Substitutions in a minibinder against the glutamate mutase sigma subunit

The target is the bacterial glutamate mutase sigma subunit: MSTKQKVLVTGVIGSDTHIVGNRILSMALEAAGYKVIALGALTPAGDFVKAAVETAADAIMVSSLYGQGELDCRGFRELCIEAGLDDILLYLGGNLVVGKHAWPEVEQRFLDMGFDRAAPPGTRIETVIEWLARDFAARDQRQHPVKA

The starting design is a minibinder of 71 residues: NMSLEEKLKEIFEDFVEDLKEAYEFYISVKEFEKKKEKDPKEKLKKLLEIYFKEVKEIKEEYIEKVEEALQ

All structures here are predicted, and each verdict on binding is computed from the modelled interface rather than measured.

1. L47→F, in the binder's second helix, is predicted to be damaging. Neither the starting design nor this variant can be placed reliably on the target, so there are no contacts to explain why the larger, aromatic side chain fares worse. The starting design remains the running best.

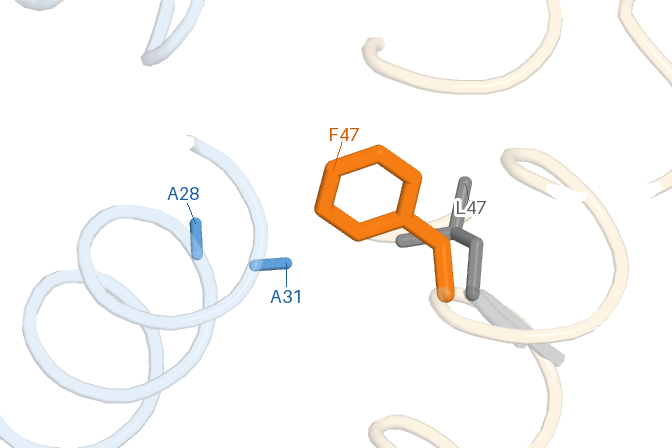
L47→F with the old binder laid onto the new pose, showing the old side chain in gray, the new one in orange and target A28 and A31 in blue. Here and below, any dashes link polar atoms that lie close in one sampled model; only those that persist from model to model count as bonds in the text.

2. I50→L, also in the second helix, is predicted to be advantageous and becomes the running best. The binder now takes up a definite position, with L50 against target V20, R23 and I24. Isoleucine and leucine are equal in size and similarly hydrophobic, so the difference probably lies in shape. Moving the branch one carbon out from the backbone may fit this stretch of target helix better, and leucine also favors a helical backbone more.

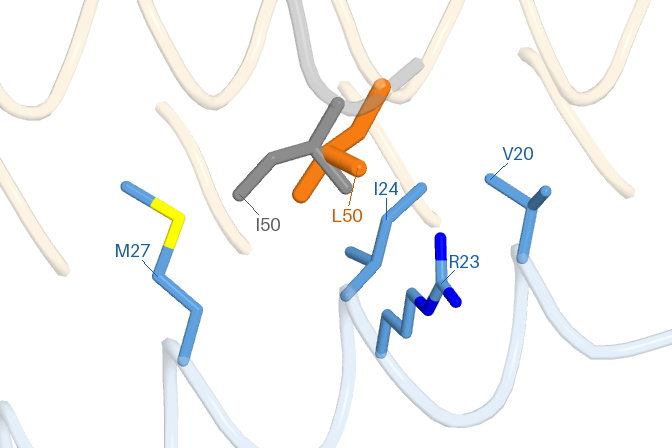
I50→L with target V20, R23, I24 and M27.

3. In the first helix, E21→N is predicted to be advantageous and is carried forward. The glutamate only grazes target P121, whereas the asparagine settles against both P121 and G122. These two loop residues offer no positive charge to pair with a carboxylate, so a neutral side chain is plausibly easier to bring close to them.

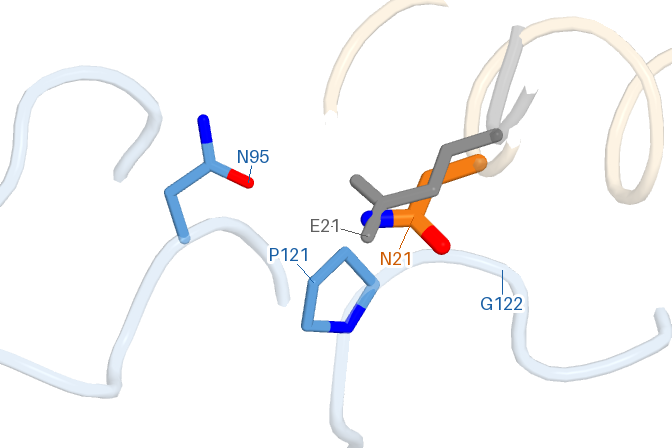
E21→N with target N95, P121 and G122.

4. N21→Y is predicted to be tolerated, with no clear change, and the running best keeps N21. Tyrosine lies against the same target residues, P121 and G122. That a small amide and a large ring do about equally well suggests that size matters little here, and that their shared merit over glutamate may be the absence of charge.

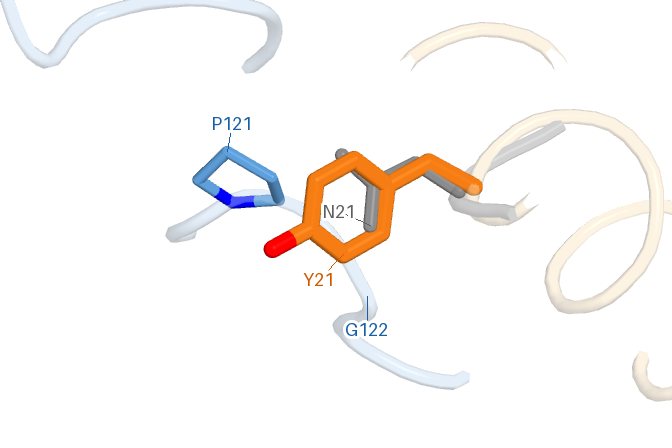
N21→Y with target P121 and G122.

5. The prediction for F25→G, in the first helix, is that it is severely damaging. In the running best, the phenylalanine covers a hydrophobic patch made of target I24, L25 and I125. With glycine, the binder no longer has a reliable placement. Removing the ring presumably leaves that patch uncovered, and glycine's flexibility may also weaken the helix that presents the neighboring side chains.

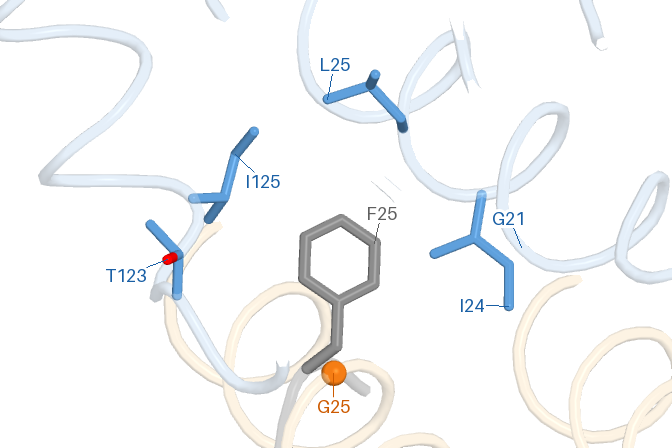
F25→G with target G21, I24, L25, T123 and I125.

6. E57→N, in the second helix, is predicted to be tolerated but brings no gain, so E57 stays. The glutamate rests on target H18 and V20 and accepts a hydrogen bond from the backbone of I19; the shorter asparagine only brushes V20. Elsewhere, binder D18 gains a hydrogen bond to target Y66, while binder K43 and L47 lose their packing against target M27. The new bond may offset some of these losses.

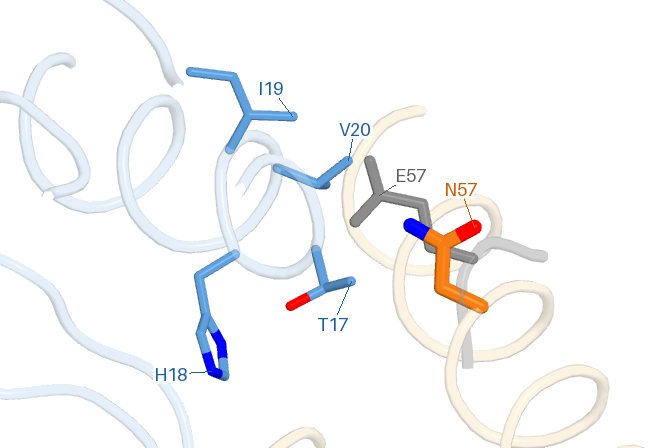
E57→N with target T17, H18, I19 and V20.

7. E24→N, in the first helix, comes out as tolerated in the prediction, leaving the running best unchanged. A glancing contact with target G122 gives way to an equally light one with target R124. This position seems to sit at the rim of the interface, where neither side chain buries enough surface to matter much.

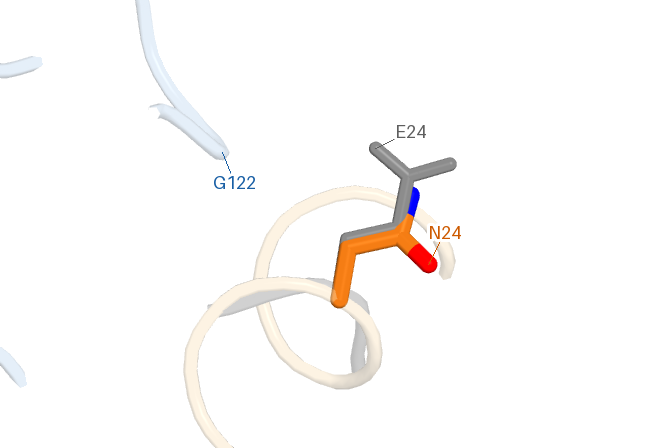
E24→N with target G122.

8. L50→S is predicted to be damaging, and the leucine is retained. In the running best it sits firmly on target V20 and I24, whereas serine just reaches I24 and M27. Binder N21 also loses its packing with target G122, and binder K43 with target M27, although binder E61 picks up target H18. A small hydroxyl side chain is probably a poor cover for the nonpolar surface that leucine buries.

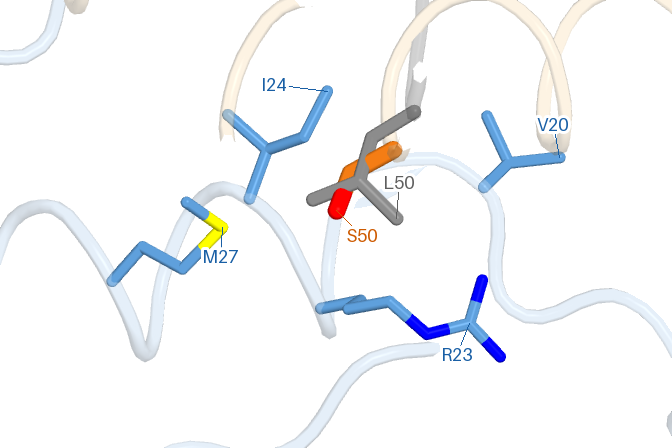
L50→S with target V20, R23, I24 and M27.

9. L47→G is predicted to be damaging and is set aside. The leucine spans target I24 and M27; glycine keeps only a faint contact with M27, and binder K43 loses its hold on that methionine too. The likely cost is lost hydrophobic packing, perhaps compounded by a less stable second helix.

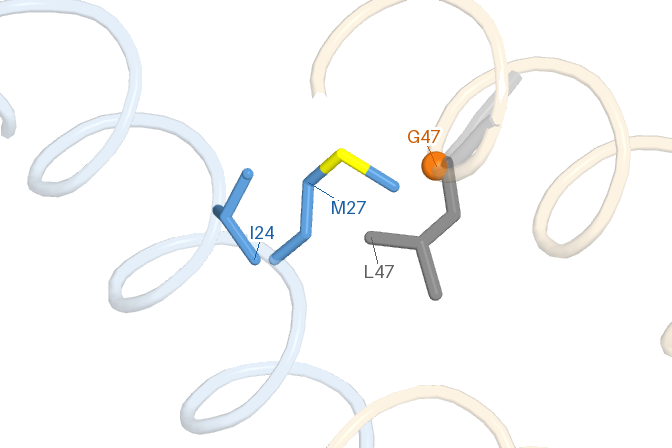
L47→G with target I24 and M27.

10. For F25→L, the predicted effect is damaging, so F25 stays. Leucine meets target G21 and I24 but gives up the ring's contacts with target L25 and I125, and binder N21 no longer packs against target G122. The penalty is milder than with glycine. A smaller hydrophobic group appears to do part of the job, while the broad ring is able to bridge the two target helices that carry I24 and I125.

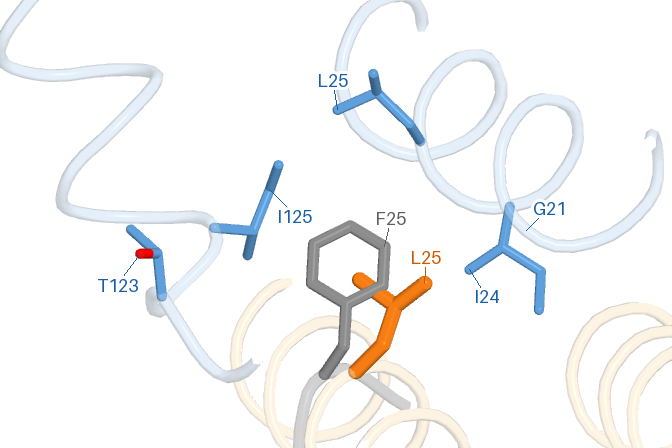
F25→L with target G21, I24, L25, T123 and I125.

11. E24→Q is predicted to be tolerated, about level with the running best, and is not adopted. Where glutamate merely skims target G122, glutamine makes a hydrogen bond to its backbone. An exposed hydrogen bond largely replaces bonds to water, which may be why it earns nothing evident. Glutamate, asparagine and glutamine all serve about equally at this position.

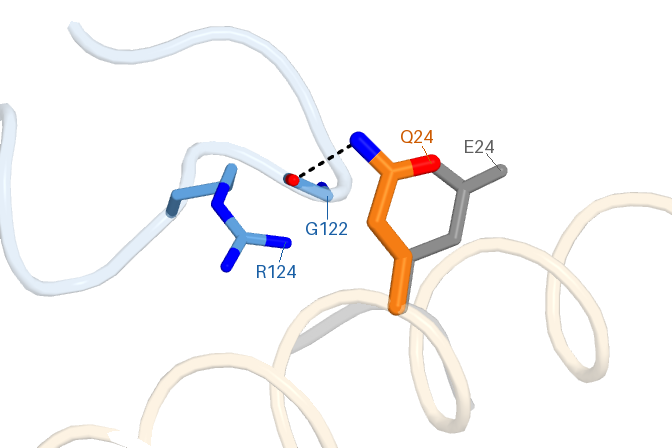
E24→Q with target G122 and R124.

12. V29→I, in the first helix, is predicted to be severely damaging. The valine nestles among target I24, A28 and I125, and with isoleucine the model finds no dependable way to seat the binder. The two side chains differ by just one methylene group. A tightly enclosed site with no room for it is a reasonable inference, though there is no trustworthy structure in which to see a clash.

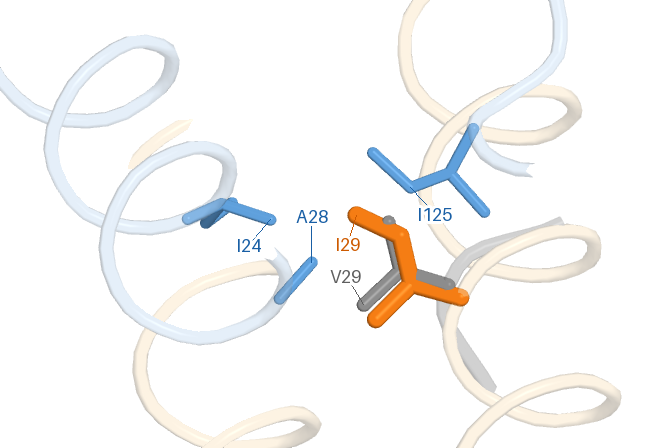
V29→I with target I24, A28 and I125.

13. L47→R is strongly damaging in the prediction. The leucine's packing against target I24 and M27 gives way to a complex whose whole arrangement is uncertain. Arginine would bring a long, charged side chain onto a nonpolar surface, where shedding its water is likely to be costly. Leucine has now outperformed glycine, arginine and, in the starting design, phenylalanine, which points to a preference for a medium-sized aliphatic group.

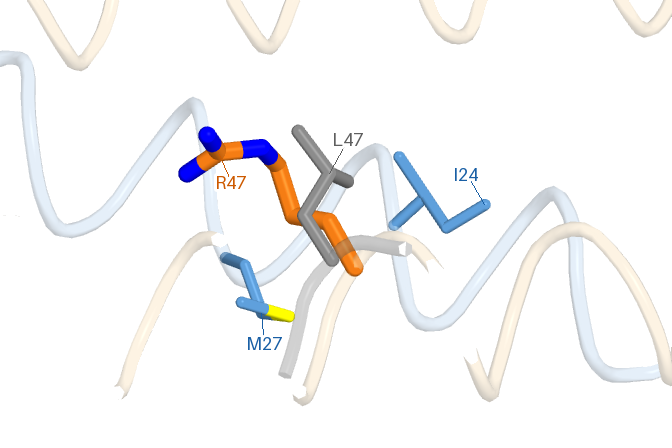
L47→R with target I24 and M27.

14. S28→L, in the first helix, is predicted to be severely damaging. Serine tucks against target R124 and forms a hydrogen bond with the backbone of target I125; the leucine variant cannot be positioned with any confidence. Leucine's side chain cannot make that bond, and its bulk may hold the helix away from the target backbone. This one substitution does not separate the two effects.

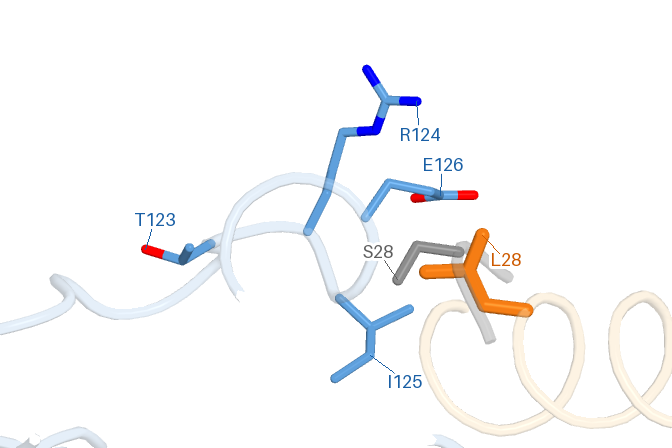
S28→L with target T123, R124, I125 and E126.

15. One turn further along, F32→S is predicted to be damaging, and the running best stands. The phenylalanine reaches across target A31, A32, I125 and I129, while serine retains only a slight contact with I125. The short side chains of the alanines probably leave a shallow nonpolar hollow that a ring can fill and a serine leaves open.

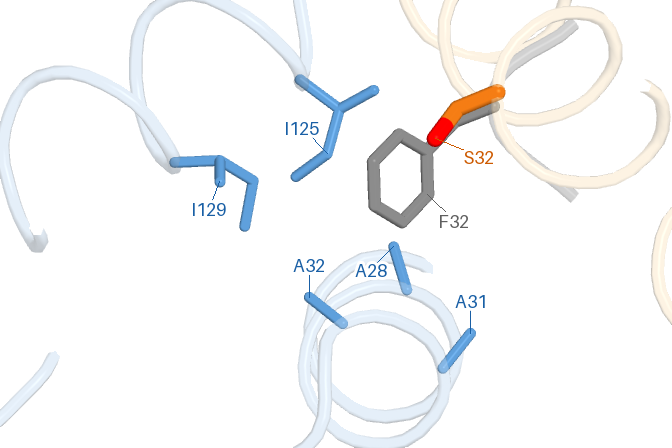
F32→S with target A28, A31, A32, I125 and I129.

16. E33→L, in the first helix, is predicted to be advantageous and joins the running best. Glutamate hovers at the edge of target M27, A28 and A31, none of which complements its charge. Leucine packs directly against M27, while binder K43 gives up its contact with that residue. Pairing the methionine with a hydrophobic neighbor in place of a carboxylate is the likely benefit.

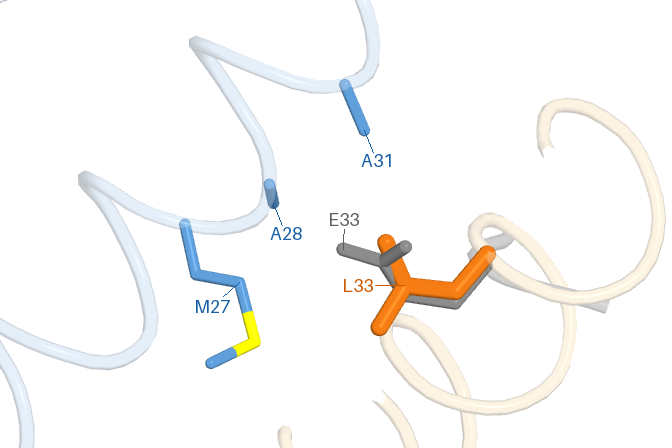
E33→L with target M27, A28 and A31.

17. V29→A/E61→Q, with one substitution in each helix, is predicted to be severely damaging, and neither is kept. Alanine loses target A28 and only grazes I24 and I125, while Q61 loses the glutamate's light contact with target H18. Binder F25 and F32 gain packing against target G21 and A28 respectively, and binder L47 comes off target M27. An underfilled site at binder position 29 would agree with the snug fit inferred from isoleucine, but neither substitution is tested alone, so the blame cannot be assigned.

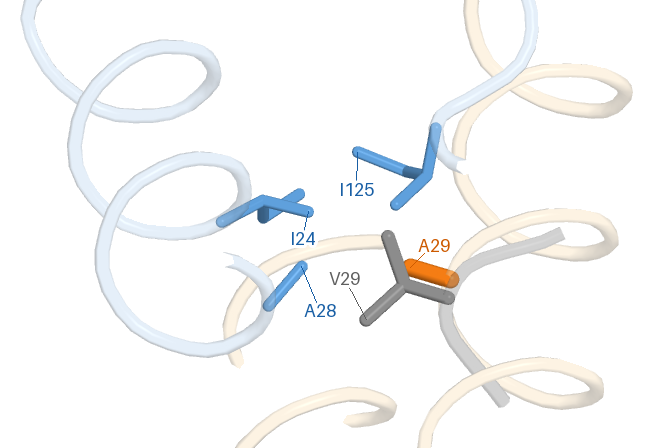
V29→A with target I24, A28 and I125.

18. K36→V/E54→L, again with one substitution in each helix, is predicted to be advantageous, and both enter the running best. V36 packs against target A31, where lysine only brushed A31 and A32. L54 lies on target V20, as the glutamate did. In addition, binder E57 gains a hydrogen bond to the backbone of target V20, and binder E61 comes to rest on target Y66. Both substitutions replace a charge with a hydrophobic group facing nonpolar surface, so either or both could account for the gain.

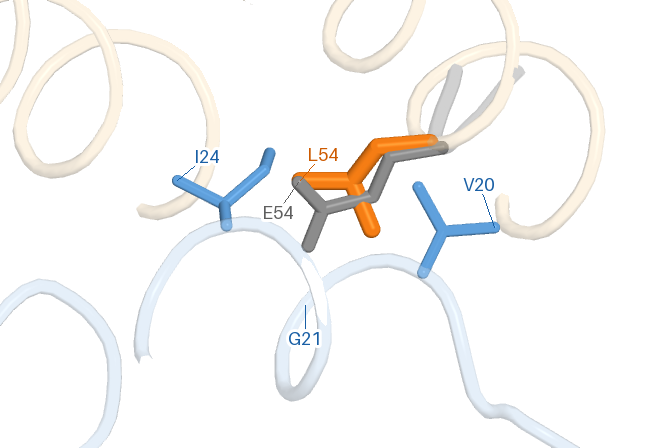
E54→L with target V20, G21 and I24.

19. L33→I is predicted to be tolerated, with no real difference, so L33 remains. In the running best, the leucine now makes only light contact with target M27 and A31. Isoleucine sits more closely on M27, but binder E61 loses its packing with target Y66. These changes may cancel, and the position appears to accept either aliphatic shape.

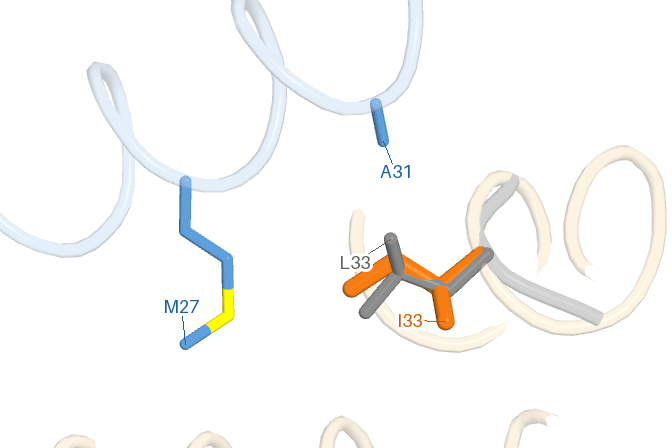
L33→I with target M27 and A31.

The best design overall carries E21→N/E33→L/K36→V/I50→L/E54→L. It is predicted to be far better than the starting design, and its interface is modelled with confidence.

Its sequence is: NMSLEEKLKEIFEDFVEDLKNAYEFYISVKEFLKKVEKDPKEKLKKLLELYFKLVKEIKEEYIEKVEEALQ

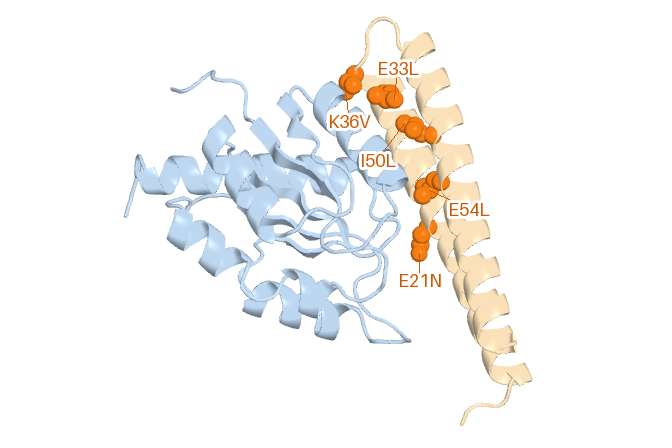
The whole final complex, with the target in pale blue, the binder in pale orange and the side chains that differ from the start as orange spheres.

Against this target, the predictions favor two helices that cover a largely nonpolar surface running from target V20 through I24, M27 and A28 to A31, and across to I125. On the binder's first helix, they favor large rings at F25 and F32, valine at position 29, and a small hydrogen-bonding serine at position 28, next to the backbone of target I125. Binder position 21 does better with a neutral side chain, small or large, against target P121 and G122.

On the second helix, the predictions favor leucines at positions 47 and 50, both in contact with target I24. Aliphatic side chains are also preferred to the original charged ones at binder position 33, and at 36 and 54 taken together. Binder E57 makes hydrogen bonds to the backbone of target I19 and V20, although asparagine is tolerated there in an earlier variant, and binder position 24 accepts each of the polar residues tried.

The changes to avoid, according to the predictions, are shrinking the binder's hydrophobic anchors at 25, 32, 47 and 50, putting arginine at 47, and adding bulk at 28 or 29. Greater hydrophobicity seems to help where a charged side chain faces nonpolar target surface, but where the fit is already close, even one extra carbon can be predicted to do severe damage.